# Variants of a Two-Helix Minibinder on an Oligopeptide Transporter ATPase

## The target and its site

The target is the ATP-binding protein of an oligopeptide ABC transporter from Bacillales, or possibly one domain of it. Proteins of this kind use ATP to drive transport across the membrane. The binder is a 69-residue minibinder built from two helices joined by an acidic loop. Every structure here is computed, and every statement about binding is inferred from those structures, not measured.

Target sequence: MLSIDGLSVSLNGRQLINNVTFTVPKGRITSIIGESGSGKSMTVSAILGLLPVHAQASGAISLNDKNLVEMSPKDKVELRKMHFFTIFQDAANSFSPSTKMKHQLFIFTGHKKGHTKMVFFQKMRLILQDLDLTEDIMERYPFELSGGMLQRCMIACALYTEPTLLIADEPTSALDMLIQKDFIELLKKLNDEKGTTILLITHDLDIAVSAAHSVVVMKKGEVVETGLVTDIFETPKNSYTKLLLENHF

Starting binder sequence: LSDEEHYFRRMRAFLEDLRDAIIEVLDDDDDDDLDEDDREDLEDFLEFVERLIDSYSELIREAERERRQ

The target site mixes greasy and polar surface. At one end, target residues Ser41, Met42 and Ser45 lie near Leu50 and Pro52, with Asp169 close by. Phe88 and Phe108 offer aromatic surface further along, and His103, Ile107 and His111 follow on a helix. Target Lys117 and the strand residues Leu11, Arg14 and Leu16 complete the site. Helix 1 of the binder spans much of this surface, while helix 2 covers the His103 side and reaches the strands near its end.

Each variant below is compared with the parent, meaning the best design so far.

## Helix 2 at His103 and the start of helix 1

The first variant carries one change, L42Y, in helix 2. As long as L42Y is included, the binder is predicted to outbind the parent. Leu42 only packs against target His103. Tyr42 keeps that packing, adds a hydrogen bond to His103 and reaches Ile107. A likely reason is that tyrosine offers both an aromatic ring and a polar hydroxyl to a mixed surface. L42Y is carried forward.

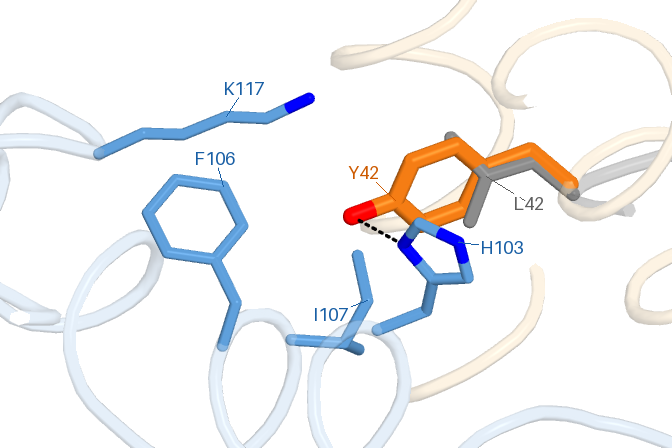
Close-up of L42Y, with the old side chain gray, the new one orange, and target residues His103, Phe106, Ile107 and Lys117 blue. Only one of the repeated predictions is pictured each time, with dashes for its possible hydrogen bonds; the text follows the consensus of the predictions, so the two can differ.

The next variant combines R10L in helix 1 with F45Q in helix 2. The binder with R10L/F45Q is predicted to match the parent, which stays in place. Arg10 forms a salt bridge with target Asp169 and hydrogen bonds to Ser45 and the Ser41 backbone. Leu10 gives these up and keeps only nonpolar packing, including Leu50 and Phe88. Gln45 loses Phe45's contacts with Gln104 and Ile107. The contacts do not explain why such losses leave the prediction level, although Asp3 and His6 of the binder gain hydrogen bonds to Ser41.

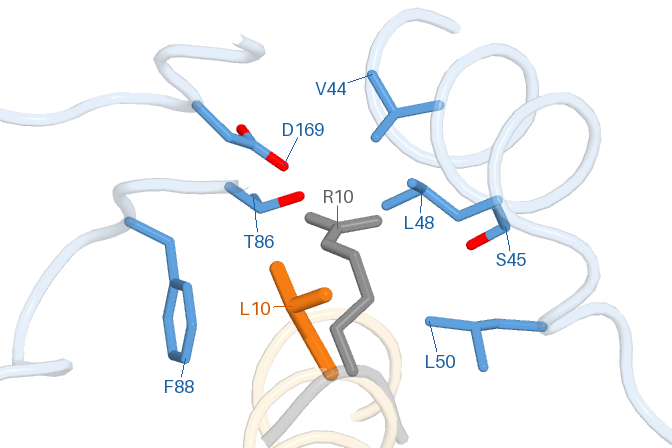
Close-up of R10L, with target residues Val44, Ser45, Leu48, Leu50, Thr86, Phe88 and Asp169.

H6M is a single change near the start of helix 1. The model suggests that H6M leaves recognition of the target essentially unaffected, so the parent is kept. His6 packs against target Ser41 and Met42 and hydrogen-bonds to Ser45. Met6 drops the hydrogen bond and rests on Met42 and Pro52 instead. The likely reading is an even trade, with a polar contact exchanged for a nonpolar one.

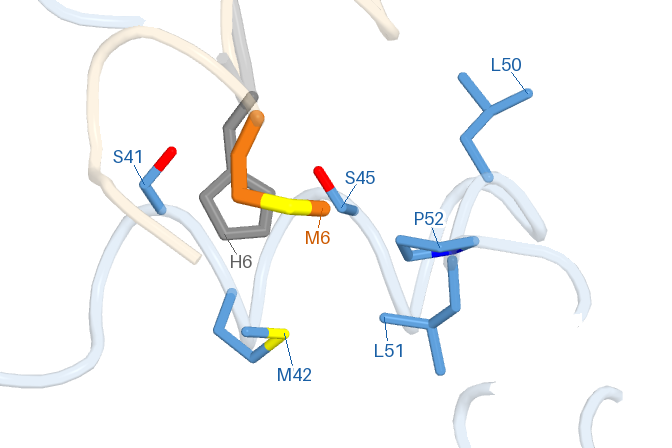
Close-up of H6M, with target residues Ser41, Met42, Ser45, Leu50, Leu51 and Pro52.

## The acidic loop, the helix faces and the strand edge

This variant joins D31L in the loop to R67Q near the end of helix 2. On this prediction, D31L/R67Q would make binding weaker, and neither change is kept. Asp31 forms a salt bridge with target Lys117, whereas Leu31 finds no lasting partner. Gln67 only grazes Leu11, which Arg67 packs against. Loss of the charge pair is a plausible cause, since leucine cannot replace it, but the two changes are not separated.

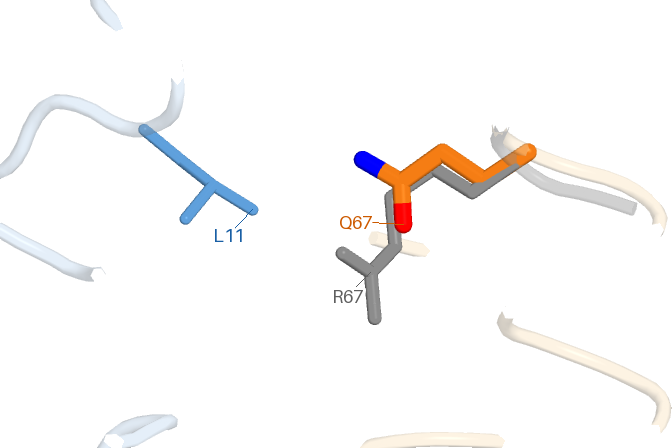
Close-up of R67Q, with target residue Leu11.

M11R in helix 1 is paired with D41Q in helix 2. Against the parent, the M11R/D41Q variant wins on predicted affinity, and both changes are carried forward. Met11 packs against target Phe88 and Asn93. Arg11 stays on Phe88 and adds hydrogen bonds to Ser94 and the Asn93 backbone. Asp41 hydrogen-bonds to His103; Gln41 instead bonds to Tyr141 and the Lys100 backbone while still packing on His103. The added polar contacts probably help, but the shares of the two positions are unknown.

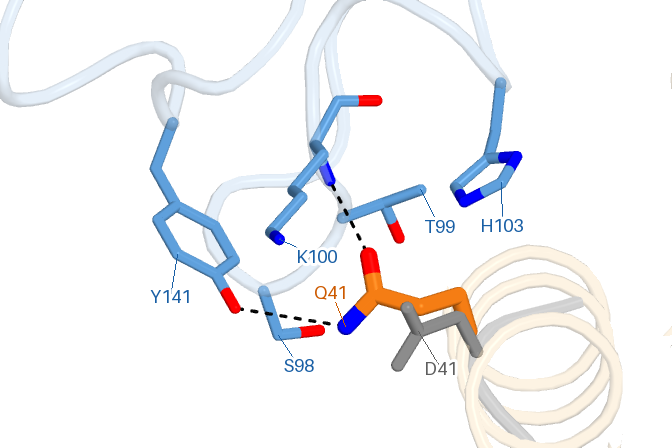
Close-up of D41Q, with target residues Ser98, Thr99, Lys100, His103 and Tyr141.

Four changes come next: L1F at the chain start, L18A and I22V in helix 1, and F45W in helix 2. In complex with the target, the L1F/L18A/I22V/F45W variant is predicted to be an affinity-reducing change, so the parent stands. Phe1 adds contact with target Leu11, and Trp45 spreads onto His103 and Phe108. Ala18, however, barely meets Phe108, which Leu18 packs against, while Val22 still touches Ile107. Lost bulk at position 18 may outweigh the larger aromatics, though this remains untested in isolation.

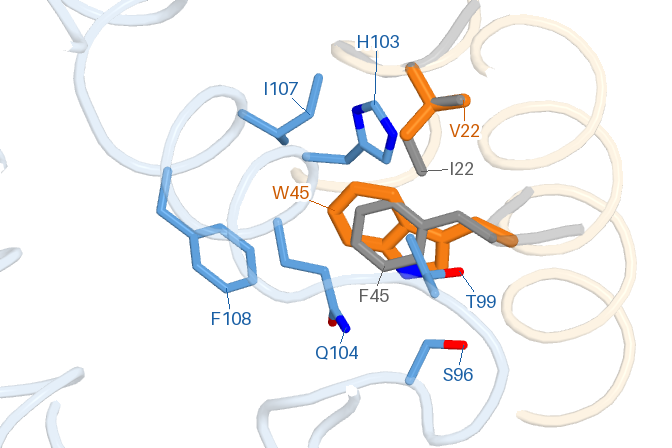
Close-up of F45W and I22V, with target residues Ser96, Thr99, His103, Gln104, Ile107 and Phe108.

D44T is a single change in helix 2. As long as D44T is included, the binder is expected to track the parent closely, and Asp44 is retained. Asp44 makes only marginal contact with target Ser98 and Thr99. Thr44 packs a little more firmly on Ser98. Such a small contact probably has little to contribute either way.

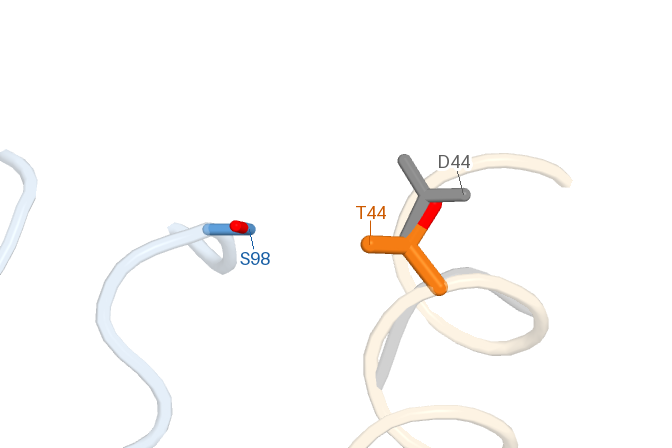
Close-up of D44T, with target residue Ser98.

A13D in helix 1 is tested with R67W near the end of helix 2. The binder with A13D/R67W is predicted to match the parent, and neither change is adopted. Asp13 keeps Ala13's packing on target Leu50 and adds a salt bridge with Arg80. Trp67 holds on to Leu11, as Arg67 does, and extends to Arg14. These gains do not show up in the predicted binding, and the contacts give no clear reason.

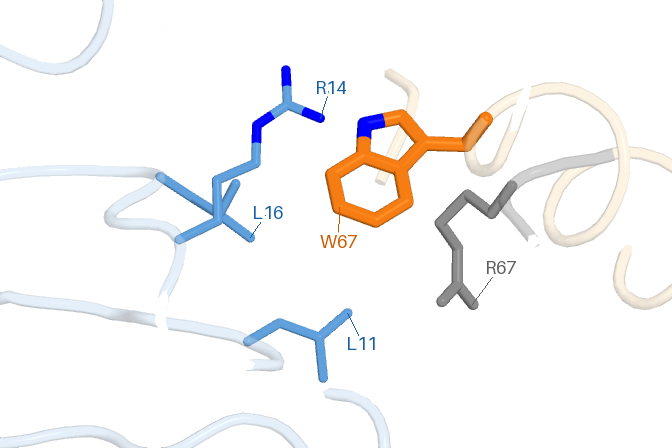
Close-up of R67W, with target residues Leu11, Arg14 and Leu16.

## The polar pocket, the Phe88 surface and the His103 side

The next variant has three changes in helix 1, R10K, F14M and E24K, and one in helix 2, Y42D. The model suggests that R10K/F14M/E24K/Y42D strongly hinders recognition of the target, and the parent is unchanged. Lys10 keeps Arg10's salt bridge with target Asp169 but loses its hydrogen bonds to Ser41 and Ser45. Met14 leaves Phe108, Lys24 gives up the hydrogen bond to His111, and Asp42 scarcely meets His103 or Ile107. The loss of Tyr42's aromatic contact is one likely contributor among four.

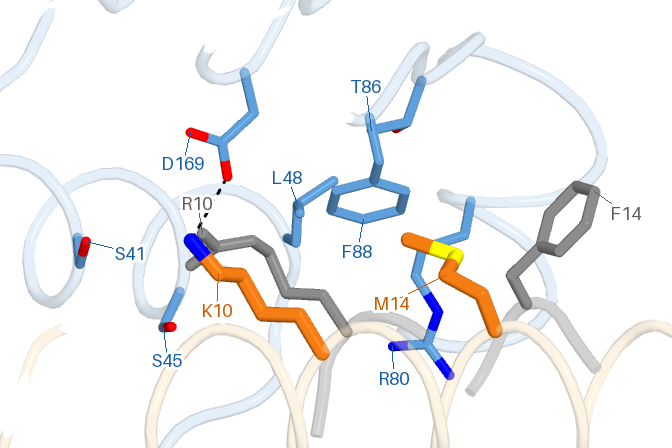
Close-up of R10K and F14M, with target residues Ser41, Ser45, Leu48, Arg80, Thr86, Phe88 and Asp169.

All four changes in this variant fall in helix 1: R9K, R10K, F14H and V25A. On this prediction, R9K/R10K/F14H/V25A would make binding much weaker, so none is kept. Lys9 slips away from target Pro52. Lys10 again holds Asp169 without the serine hydrogen bonds. His14 keeps Phe88 but not Phe108, and Ala25 only grazes Ile107 and His111, where Val25 packs. Reduced nonpolar contact along the helix may be part of the cause, but no single change can be blamed.

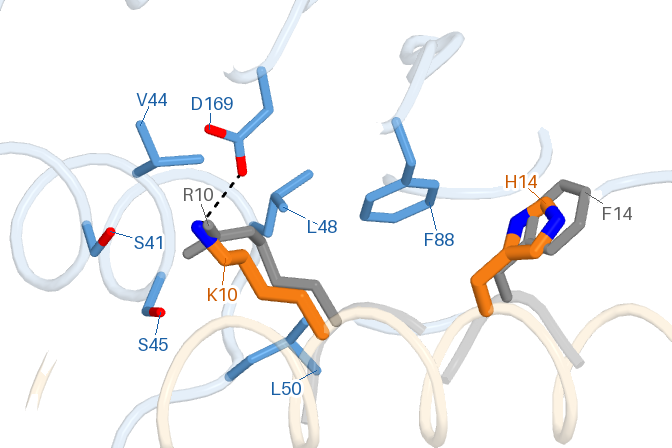
Close-up of R10K and F14H, with target residues Ser41, Val44, Ser45, Leu48, Leu50, Phe88 and Asp169.

E5Q, R11Q and A21T in helix 1 are combined with Q41L in helix 2. Against the parent, the E5Q/R11Q/A21T/Q41L variant loses heavily on predicted affinity, and the parent remains. Gln11 packs on target Phe88 but lacks Arg11's hydrogen bonds to Ser94 and the Asn93 backbone. Leu41 cannot reproduce Gln41's bonds to Tyr141 and the Lys100 backbone. Thr21 gains packing on His111, while the binder's unchanged Asp38 loses His103. With four changes together, the contacts do not settle which loss matters most.

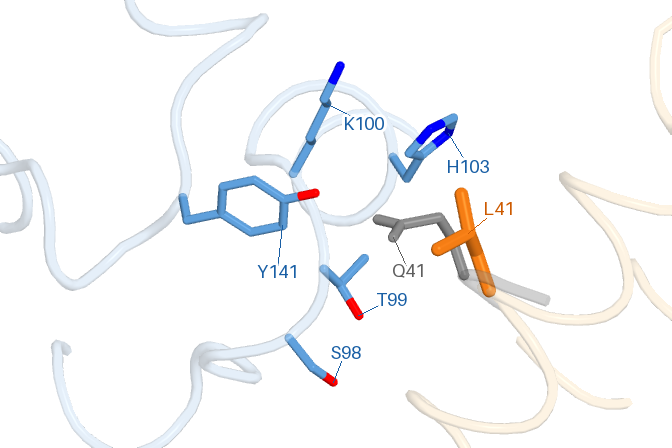
Close-up of Q41L, with target residues Ser98, Thr99, Lys100, His103 and Tyr141.

L18E in helix 1 joins Q41N, Y42A and R67H in helix 2. For the binder in complex with the target, the L18E/Q41N/Y42A/R67H variant is predicted to be a strongly affinity-reducing change, and it is set aside. Ala42 loses all of Tyr42's contact with target His103 and Ile107. Asn41 keeps only the packing on His103, and His67 no longer reaches Leu11. Glu18 still packs on Phe108, but places a charge against an aromatic surface. The missing Tyr42 ring is a plausible contributor, not an isolated cause.

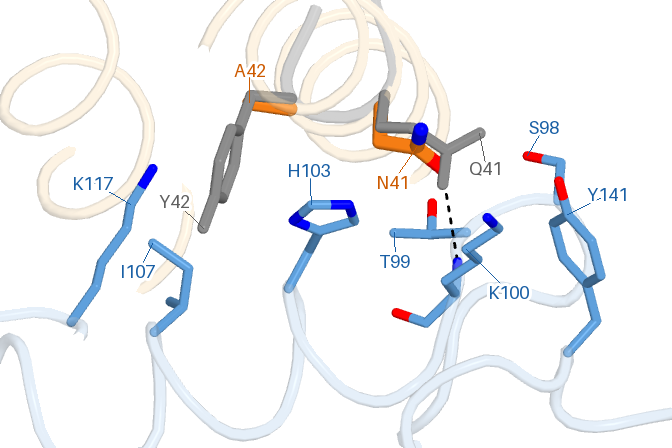
Close-up of Q41N and Y42A, with target residues Ser98, Thr99, Lys100, His103, Ile107, Lys117 and Tyr141.

## The connecting loop and the chain ends

D32P is a single change in the loop. As long as D32P is included, the binder is predicted to track the parent closely, and Asp32 stays. Neither Asp32 nor Pro32 makes lasting contact with the target. The position appears to lie outside the working interface, which fits the unchanged prediction.

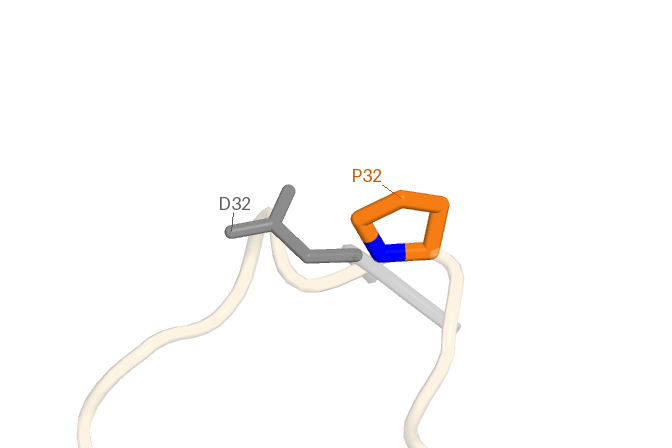
Close-up of D32P, where no target residue is close enough to be drawn.

This variant brings together L1P at the chain start, D17M and L18T in helix 1, and R67W near the end of helix 2. The binder with L1P/D17M/L18T/R67W is predicted to outbind the parent, and all four changes are carried forward. Pro1 exchanges Leu1's contact with target Leu16 for Leu11. Met17 packs on Arg80 as well as Lys81, and Thr18 keeps the packing on Phe108. Trp67 covers Leu11, Arg14 and Leu16, where Arg67 reaches only Leu11. Broader nonpolar contact probably helps, but the credit belongs to the set.

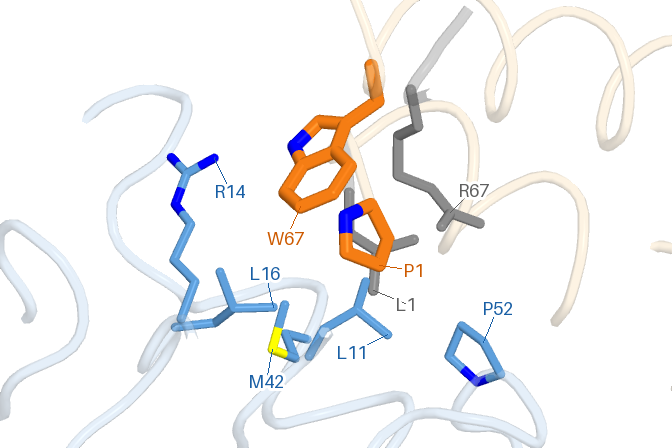
Close-up of L1P and R67W, with target residues Leu11, Arg14, Leu16, Met42 and Pro52.

E40R and L52Q are both in helix 2. The model suggests that E40R/L52Q does not meaningfully affect recognition of the target, and the parent is retained. None of the old or new side chains makes lasting contact with the target. Even a reversal of charge at position 40 therefore has little to act on directly.

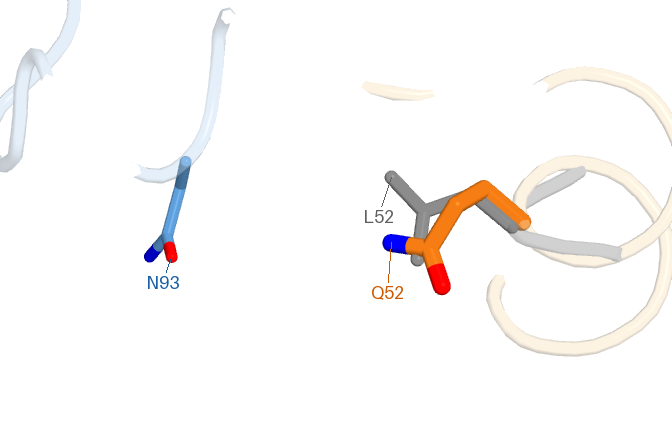
Close-up of L52Q, with target residue Asn93.

## The helix 1 start and the flanking contacts

H6L, F14W and A21G in helix 1 are combined with Q41G in helix 2. On this prediction, H6L/F14W/A21G/Q41G would make binding no different, so the parent stays. Leu6 swaps His6's hydrogen bond to target Ser45 for packing on Pro52. Trp14 keeps Phe88 and Phe108 and adds Ser94. Gly21 barely reaches Ile107, and Gly41 loses its side-chain hydrogen bonds. The gains and losses may offset one another, but the combination hides their sizes.

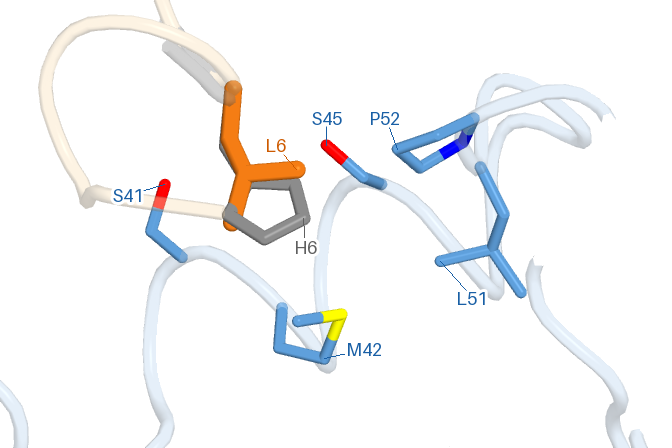
Close-up of H6L, with target residues Ser41, Met42, Ser45, Leu51 and Pro52.

E4A, H6L and A21G in helix 1 now accompany Q41E in helix 2. Against the parent, the E4A/H6L/A21G/Q41E variant ties on predicted affinity, and none of the changes is adopted. Position 4 makes no lasting contact before or after. Leu6 repeats the exchange of Ser45 for Pro52, and Gly21 again weakens contact with Ile107. Glu41 retains the hydrogen bonds to target Tyr141 and the Lys100 backbone and packs on Lys100, so most of the local contact survives.

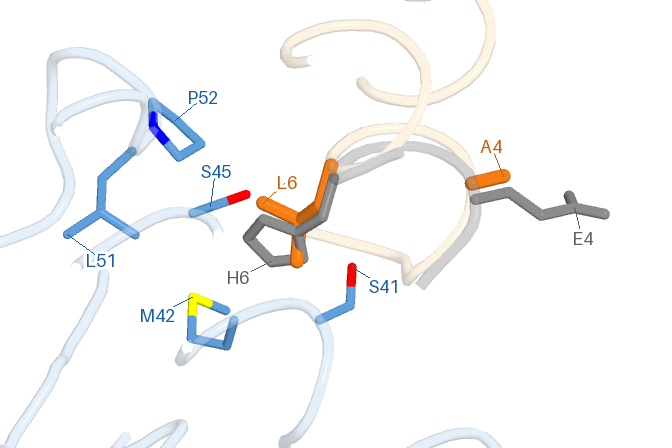
Close-up of H6L and E4A, with target residues Ser41, Met42, Ser45, Leu51 and Pro52.

H6L, R11M and A21G in helix 1 are tested with L34M in the loop. For the binder in complex with the target, the H6L/R11M/A21G/L34M variant is predicted to be an affinity-neutral change, leaving the parent in place. Met11 replaces Arg11's hydrogen bond to the target's Asn93 backbone with packing on Asn93, and it stays on Phe88. Leu6 and Gly21 behave as before, while Met34 only skims Lys117, much like Leu34. Nonpolar packing may make up for the lost polar contacts.

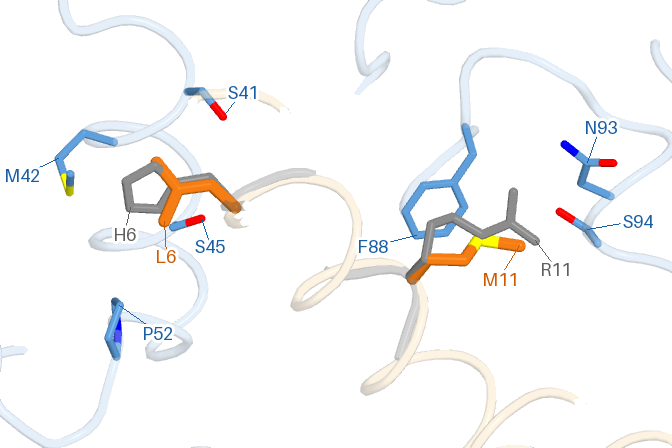
Close-up of H6L and R11M, with target residues Ser41, Met42, Ser45, Pro52, Phe88, Asn93 and Ser94.

## The final interface

The best design overall is the parent that stands after these variants. It carries L1P, M11R, D17M, L18T, D41Q, L42Y and R67W, and it is predicted to bind far more strongly than the starting design, through a confidently modelled interface.

Final binder sequence: PSDEEHYFRRRRAFLEMTRDAIIEVLDDDDDDDLDEDDREQYEDFLEFVERLIDSYSELIREAEREWRQ

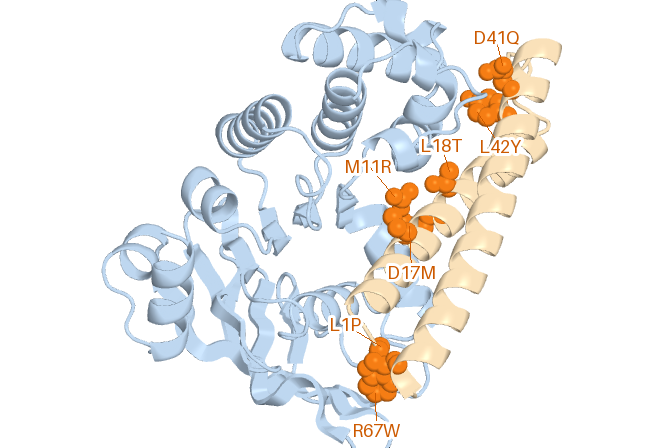
The whole final complex, with the target pale blue, the binder pale orange, and side chains that differ from the start shown as orange spheres.

## What this target wants from a binder

The predictions favor a binder that matches each part of this mixed surface in kind. The clearest single position is 42, where tyrosine improves on leucine by itself, packing on target His103 and Ile107 and adding a hydrogen bond. Aspartate and alanine there both appear in much weaker variants, though always with other changes.

At the polar end, Asp3 hydrogen-bonds to Ser36 and the Gly37 backbone, and Arg10 links Ser41, Ser45 and Asp169. Lysine at position 10 occurs only in much weaker combinations, yet leucine ties alongside F45Q, so arginine looks favorable without being proven essential. Position 6 accepts histidine, methionine or leucine.

Along the middle, position 14 favors a large aromatic: tryptophan is tolerated in company, while methionine and histidine appear in much weaker sets. Position 18 seems to suit a side chain that packs on Phe108 without bringing charge, since threonine sits in a winning set and glutamate in a much weaker one. Arginine at 11 and glutamine at 41 arrive together in a winning variant, but later ties with other residues show that neither is strictly required.

At the edges, Asp31 is worth keeping for its salt bridge with Lys117. Tryptophan at 67 gives the broadest cover of Leu11, Arg14 and Leu16, although it has tied as well as won. Positions 32, 40 and 52 make no lasting contact and are freer to vary. The main things to avoid are cutting away the ring at 42 and making several contact-losing changes to helix 1 at once.